Researcher: The target is a bacterial muconolactone isomerase domain-containing protein.

Target sequence: MIFLVVSSPALHRPSEVIEQRKKFWPWAQKQKDSGLAKEFYARTGRGGVGIFDVDSNETLHRLLNEWSEIMPATFEIFPLLDTAQITAFLGSND

Starting nanobody, numbered sequentially along the chain: DVQLQESGGGLVQAGGSLRLSCAASGSTSNIYERGWWRQAPGKEREFVARINKGGSTYLADSVKGRFTISIDSAENTLALQMNRLKPEDTAVYYCFATKYREYWGQGTQVTVSS

Predicted starting complex, target first:
């Protein structure tokens, strides 16, 4: 299951959370290495974006809690289909 | 509150097989994922395999087709079957389990000689 996750971190001056911001990227790479995530981006201004590929809501919940332990945030979560999935859906006929 | 103990490591010739085991004890309910990472001398830890609560598996490209991950829920034991071993598979293998945090075993040495 693929999810787009958009993070909005708690309001802090960017300089006040530099060490937390540095800790995020090794954590993000670990999730890419294990196949739990496809990509991460920093949002222009502040925040982050992750494309996750997980098999359960519980796994995503754990990952977003881990993310928030590094950098407290709220998340917007959008379930996605890849091109193959949407193409298969559109190709089905009764 | 989860304790993990690896076993089954050792020395094996290239092309051989090993089966690693990881016994879990303590508060083992609600473990969402289990798996293996490995670390060769002078390298960072490398992902090997994971299995989720529903039985779905994910393996690193470097081990696909050679390694199989499984769990015996009755014995609360994770297994890694390693076939067609290569010298590049030489590492300390660490078992992990996740709830709201990650728990790690102490590691077991696997050495593959040519």
């Amino acid at each position: 299951m693929i999810f787009l996750v958009v993070s909005s971190p708690a309001l802090h001056r960017p300089s006040e959370v530099i060490e937390q911001r540095k800790k995020f990227w090794p954590w993000a790479q670990k999730q890419k290495d294990s196949g739990l995530a496809k990509e991460f981006y920093a949002r222009t201004g502040r925040g982050g974006v992750g494309i996750f590929d997980v098999d359960s809501n519980e796994t995503l919940h754990r990952l977003l809690n881990e993310w928030s332990e590094i950098m407290p945030a709220t998340f917007e979560i959008f379930p996605l289909l890849d091109t193959a999935q949407i193409t298969a859906f559109l190709g089905s006929n009764d | 509150d989860v304790q993990l103990q690896e076993s089954g490591g050792g020395l094996v010739q290239a092309g051989g097989s090993l089966r690693l085991s990881c016994a879990a004890s303590g508060s083992t309910s609600n473990i969402y994922e289990r798996g293996w990472w490995r670390q060769a001398p002078g390298k960072e830890r490398e992902f090997v395999a994971r299995i989720n609560k529903g039985g779905s598996t994910y393996l690193a490209d470097s081990v696909k087709g050679r390694f199989t991950i499984s769990i015996d829920s009755a014995e609360n034991t994770l297994a890694l079957q390693m076939n067609r071993l290569k010298p590049e598979d030489t590492a300390v293998y660490y078992c992990f389990a996740t709830k709201y945090r990650e728990y790690w075993g102490q590691g077991t040495q696997v050495t593959v000689s040519s």

Modeller: All structures and binding outcomes here are computed predictions, and none is a measurement.

Researcher: The first candidate has T98→I in the nanobody's CDR3. What does the threonine touch?

Modeller: That is unclear, because the starting design has no reliable placement on the target. The edit is predicted to be damaging. The isoleucine version is just as unsettled, so no contacts explain the decline, and the start remains the working design.

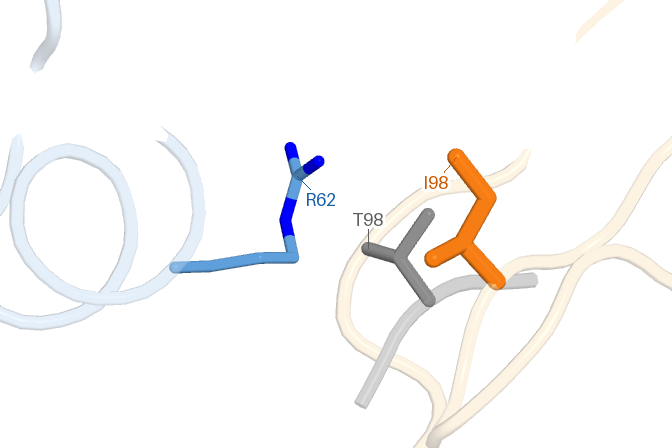
T98→I near target R62, with the old side chain gray, the new one orange and target residues blue. Throughout, dashed lines are the polar contacts of just the one model drawn; the description keeps to bonds found in a majority of the models.

Researcher: What about N52→D, which puts a negative charge in CDR2?

Modeller: The asparagine has no dependable contacts to compare with. This candidate is inferior by the score, and its position on the target is also uncertain, so I can't tie the result to the charge.

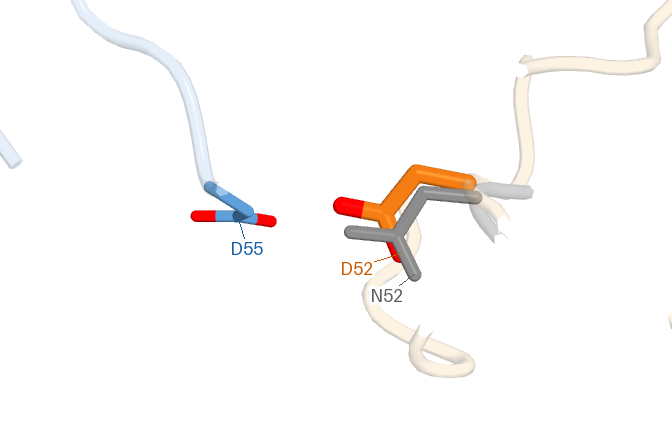
N52→D, shown with target D55.

Researcher: And Y58→L, also in CDR2?

Modeller: The tyrosine's partners are likewise unknown. With leucine, the nanobody is predicted to bind more weakly. It still finds no definite placement, which leaves the cause open.

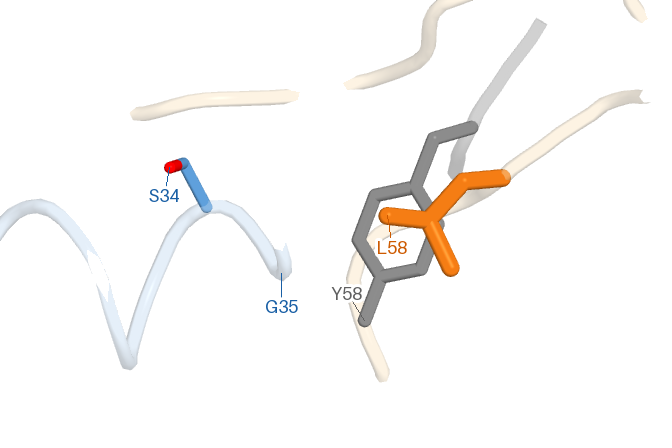
Y58→L beside target S34 and G35.

Researcher: Suppose the nanobody takes S56→T in CDR2 and F96→W in CDR3.

Modeller: Neither old residue has an established partner. The pair is predicted to be highly advantageous and becomes the working design. A credible complex now emerges, although T56 makes no consistent target contact and W96 only grazes target L36. Such sparse contacts don't explain the gain, and this candidate can't separate the edits.

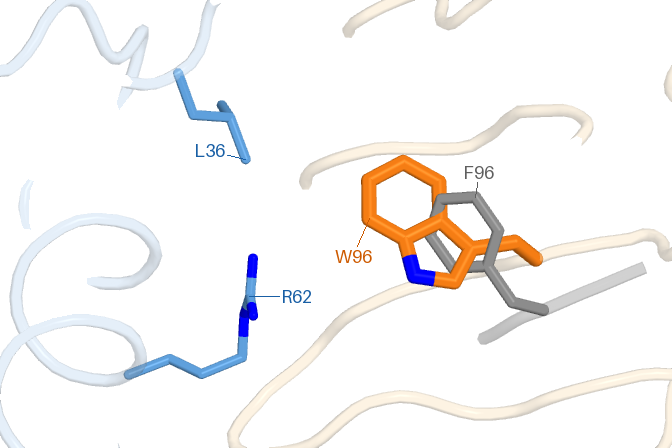
F96→W with target L36 and R62.

Researcher: On that design, how do Y32→N in CDR1 and N52→R in CDR2 fare?

Modeller: Nanobody Y32 rests against target S56 and E58, while N52 lies against target D55 and hydrogen-bonds to it. The candidate is predicted to bind far more weakly, and the complex loses its definition. Arginine could pair with aspartate in principle, but may be too long here. Losing the aromatic ring at 32 could equally be responsible.

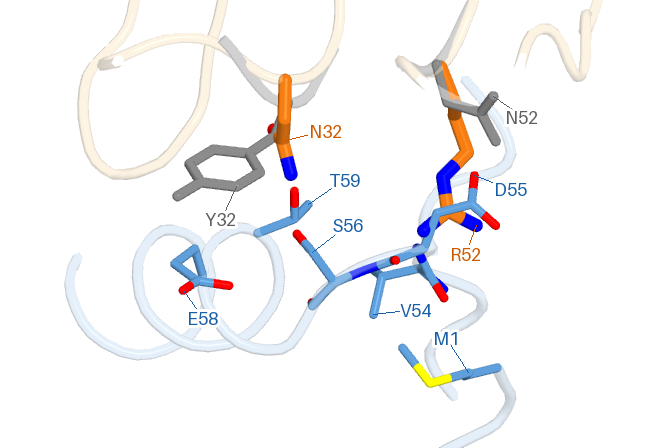
Y32→N and N52→R laid onto the earlier design's pose, with target M1, V54, D55, S56, E58 and T59.

Researcher: What happens with Y32→S and Y58→K?

Modeller: Nanobody Y32 has that contact with target S56 and E58, and nanobody Y58 covers target S34 and G35, where a helix gives way to a loop. The combination is far inferior by the score, with no trustworthy placement. Neither replacement offers a flat ring to pack with, but I can't say which loss matters more.

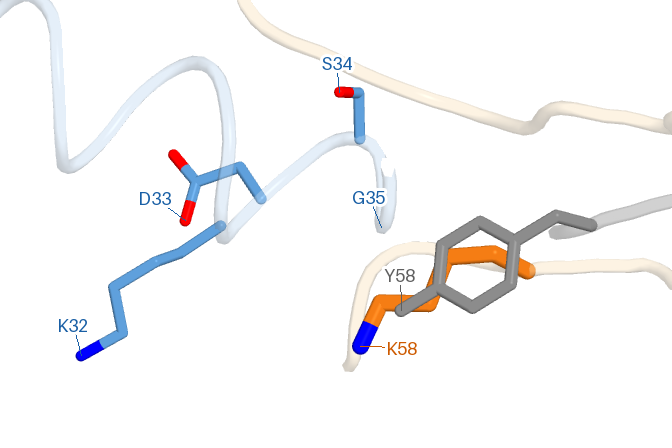
Y58→K with target K32, D33, S34 and G35.

Researcher: Take Y32→H with T98→S.

Modeller: The tyrosine leans on target S56 and E58, and the threonine on target R62, in a helix. These edits are predicted to be damaging. Histidine keeps the tyrosine's packing partners and adds a hydrogen bond to target E58, while serine hydrogen-bonds to R62. The contacts don't account for the decline, though they show that extra hydrogen bonds need not improve a prediction.

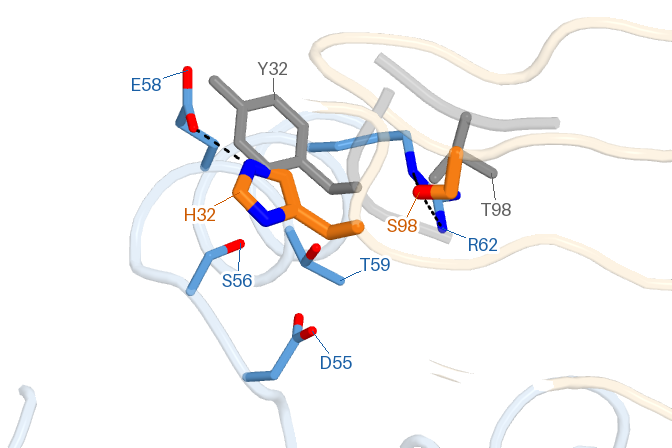
Y32→H and T98→S among target D55, S56, E58, T59 and R62.

Researcher: How about Y58→E together with W96→F?

Modeller: Nanobody Y58 sits on target S34 and G35, and W96 brushes target L36. Much weaker binding is predicted, and the nanobody no longer settles in place. Glutamate may be a poor substitute for a ring lying on the target's backbone, but the smaller side chain at 96 could also explain the result.

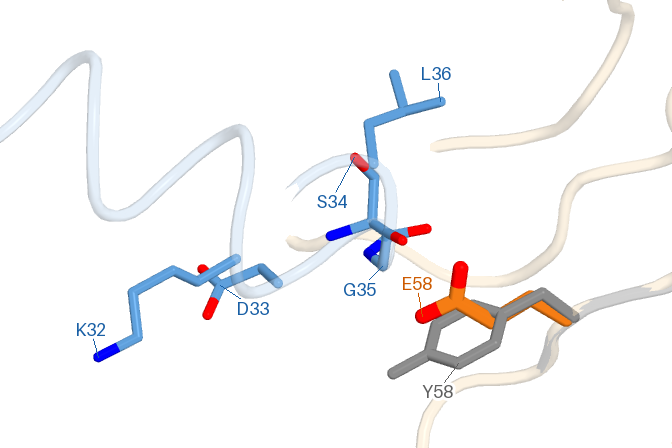
Y58→E laid onto the earlier design's pose, with target K32, D33, S34, G35 and L36.

Researcher: What does W96→H do alone?

Modeller: The tryptophan has only its light contact with target L36, yet the edit is predicted to be severely damaging. No convincing complex remains. Histidine is smaller and more polar, so perhaps the tryptophan's bulk supports the nanobody's own binding surface.

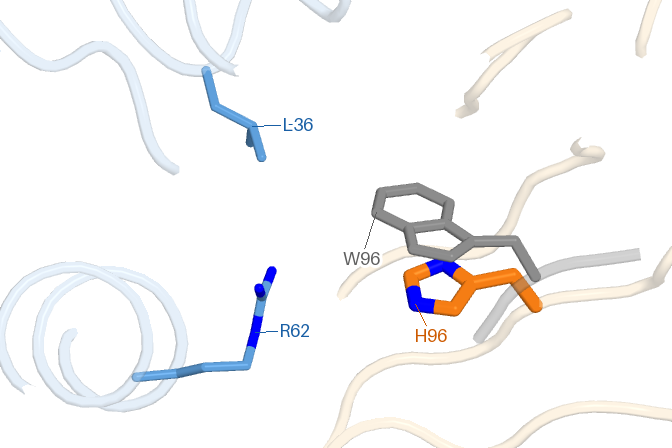
W96→H near target L36 and R62.

Researcher: Consider T98→Y and Y100→E, both in CDR3.

Modeller: Nanobody T98 presses against target R62, which Y100 only just reaches. By the score this candidate is greatly inferior, and its placement is unreliable. A tyrosine at 98 might crowd the arginine, although the pair alone can't distinguish that from an effect at 100.

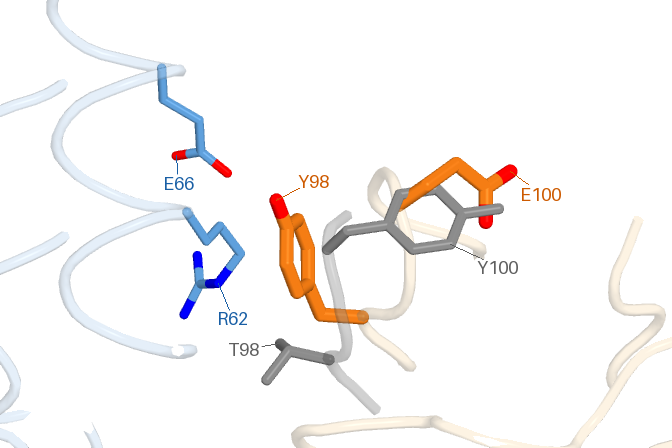
T98→Y and Y100→E with target R62 and E66.

Researcher: And Y100→G?

Modeller: That removes the side chain skimming target R62. The nanobody is predicted to bind far more weakly and has no clear position on the target. So faint a contact hardly explains it. Glycine may instead make this part of CDR3 too flexible.

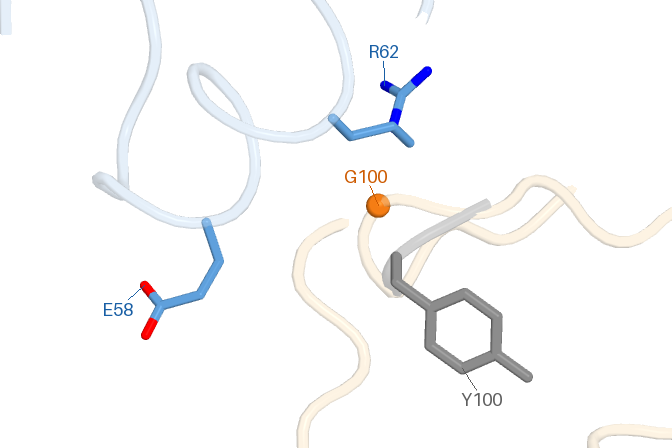
Y100→G laid onto the earlier design's pose, with target E58 and R62.

Researcher: What about Y100→E by itself?

Modeller: It replaces the same tyrosine at the fringe of target R62. This edit is predicted to be advantageous, and it joins the working design. Glutamate also makes only marginal contact with R62, so the contacts don't explain the gain. It may offer some distant charge attraction while avoiding glycine's flexibility. The result also implicates T98→Y in the earlier pair, alone or through the combination.

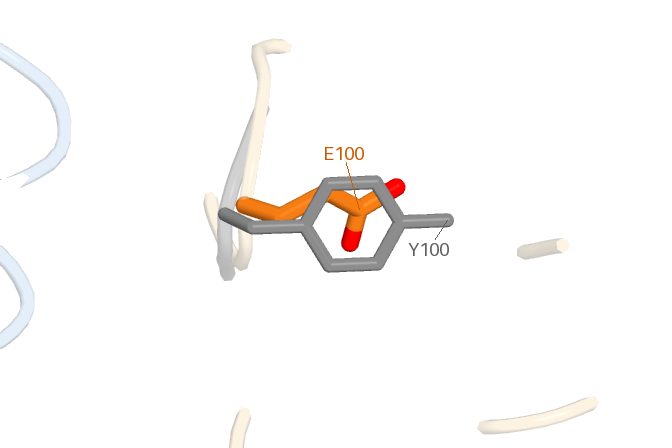
Y100→E, with no target residue close enough to be drawn.

Researcher: How does W96→F fare alongside E102→Q?

Modeller: Nanobody W96 is at the edge of target L36. E102, also in CDR3, forms a salt bridge with target K30 but lies near the like charge of target E66. The pair is predicted to be very damaging, leaving the complex ill-defined. Glutamine would remove both the attraction and the repulsion, but its effect can't be separated from that of the edit at 96.

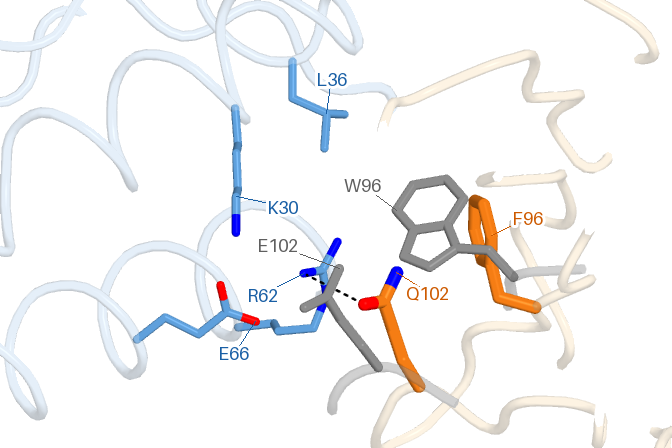
W96→F and E102→Q with target K30, L36, R62 and E66.

Researcher: Then what does W96→F do with no other edit?

Modeller: Giving up the tryptophan and its slight touch on target L36 is far inferior by the score. Phenylalanine has no lasting target contact. Nanobody E33 gains a salt bridge with target R62 and is no longer close to the like charge of target D55, but that doesn't compensate. Those shifts suggest that tryptophan helps set how the nanobody sits. This supports F96→W as a major part of the earlier gain, and means W96→F could explain the losses in both pairs containing it.

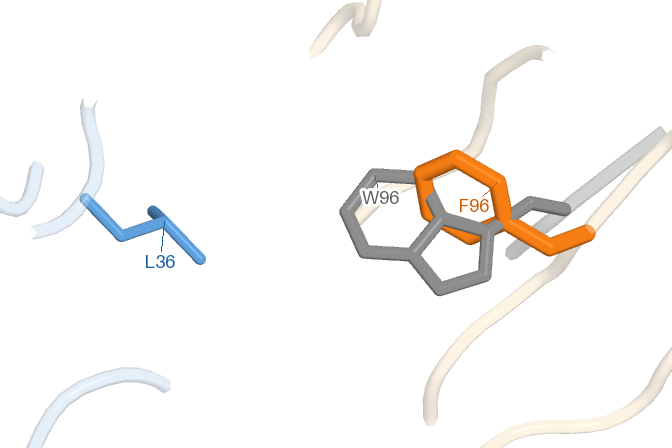
W96→F next to target L36.

Researcher: What of N52→S with T98→G?

Modeller: Nanobody N52 packs against target D55 and hydrogen-bonds to it, while T98 lies against target R62. The candidate is predicted to bind more tightly, so both edits enter the working design. Serine preserves both interactions with D55, and glycine scarcely meets R62.

Elsewhere, nanobody T56 gains a hydrogen bond to D55. Nanobody E33 leaves the vicinity of that like charge and now packs against and hydrogen-bonds to target T59. Nanobody R50 gives up its packing on target S34 and its hydrogen bond to the backbone of target G35. Smaller side chains may let the surfaces settle into a better fit, though neither edit can be credited alone.

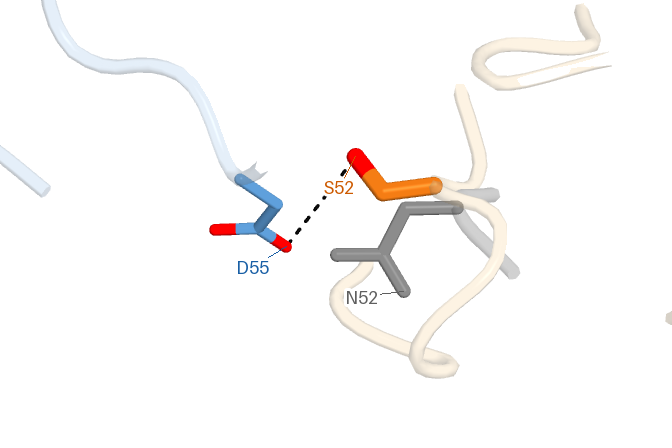
N52→S with target D55.

Researcher: What is the effect of R50→G in CDR2?

Modeller: The arginine hydrogen-bonds to the backbone of target S34 and lies along target L36. Removing it is predicted to be highly damaging, and no dependable placement survives. Arginine probably suits this spot because its long stem can meet the leucine while its tip reaches a backbone carbonyl. Glycine can do neither.

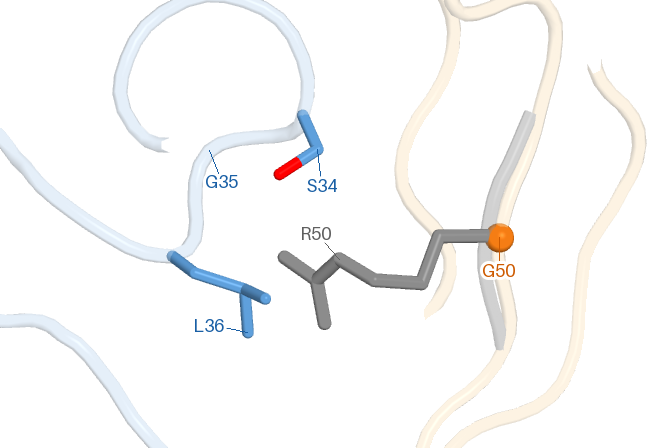
R50→G laid onto the earlier design's pose, with target S34, G35 and L36.

Researcher: And E33→I in CDR1 with Y58→F?

Modeller: Nanobody E33 contacts target L36 and T59, with a hydrogen bond to the latter, and nanobody Y58 lies over target S34 and G35. The prediction is for much weaker binding, with the placement in doubt. Isoleucine can't make the hydrogen bond, which is a plausible cause. Phenylalanine keeps the ring, but the loss of the hydroxyl may matter too.

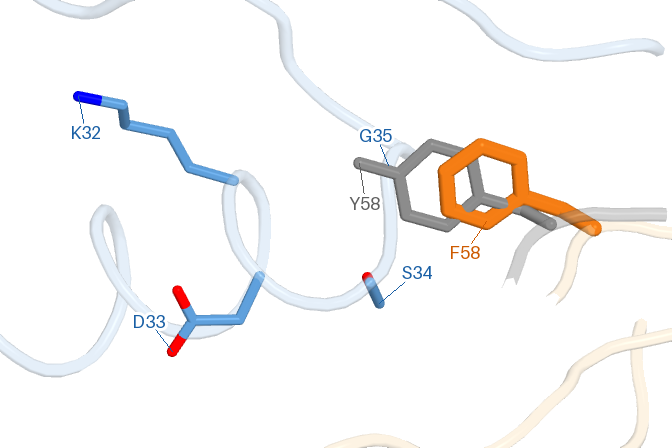
Y58→F with target K32, D33, S34 and G35.

Researcher: What happens with G98→D?

Modeller: The glycine has just a glancing contact with target R62. This candidate is markedly inferior by the score. Aspartate does pack against R62 and form a salt bridge with it, and nanobody R50 regains its hydrogen bond to the backbone of target G35. However, nanobody E33 loses its hydrogen bond to target T59. A side chain at 98 may shift the fit at a cost that the salt bridge can't repay.

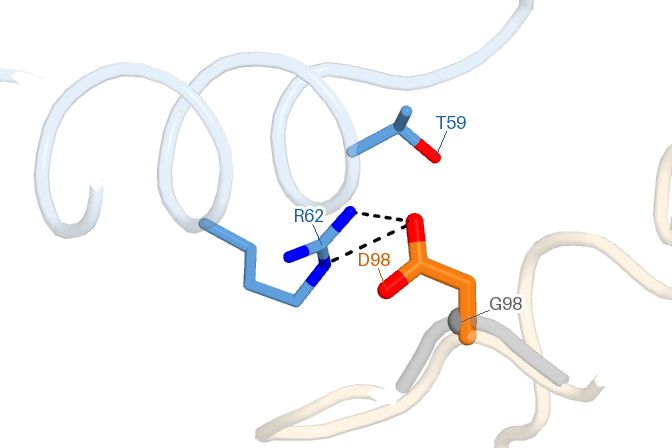
G98→D with target T59 and R62.

Researcher: Which design comes out best overall?

Modeller: The one carrying N52→S, S56→T, F96→W, T98→G and Y100→E. It is predicted to bind far more tightly than the start, with a confidently modelled interface.

Its sequence is: DVQLQESGGGLVQAGGSLRLSCAASGSTSNIYERGWWRQAPGKEREFVARISKGGTTYLADSVKGRFTISIDSAENTLALQMNRLKPEDTAVYYCWAGKEREYWGQGTQVTVSS

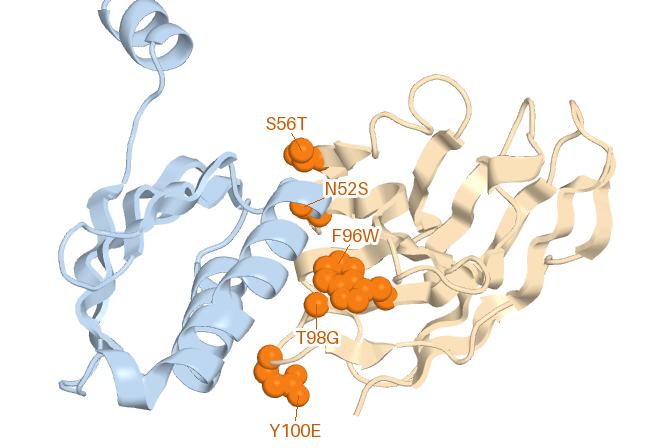
The whole final complex, with the target pale blue, the nanobody pale orange and side chains that differ from the start as orange spheres.

Researcher: What does this target want from a binder?

Modeller: The predictions favor covering the target's stretch from D33 to L36. Nanobody R50 supplies a long side chain that bonds to the backbone, Y58 lays a ring over target S34 and G35, and framework F47 meets target D33 and S34. Target K30 is met by framework W37 and a salt bridge from nanobody E102, although neither is tested alone.

Across the site, target D55 takes hydrogen bonds from the nanobody's small, neutral S52 and T56. Target T59 takes one from nanobody E33, and target E58 packs against the ring of nanobody Y32.

In CDR3, the predictions favor tryptophan at 96 and glutamate at 100 despite their minimal target contact, and glycine at 98, at least alongside S52. They disfavor smaller rings at 96, glycine at 50 or 100, and aspartate or a bulky residue at 98. Every candidate replacing nanobody Y32, E33 or Y58 also scores lower, though mostly with another edit present. A new salt bridge to target R62 is not enough to improve predicted binding, so judge an edit by how the whole interface responds.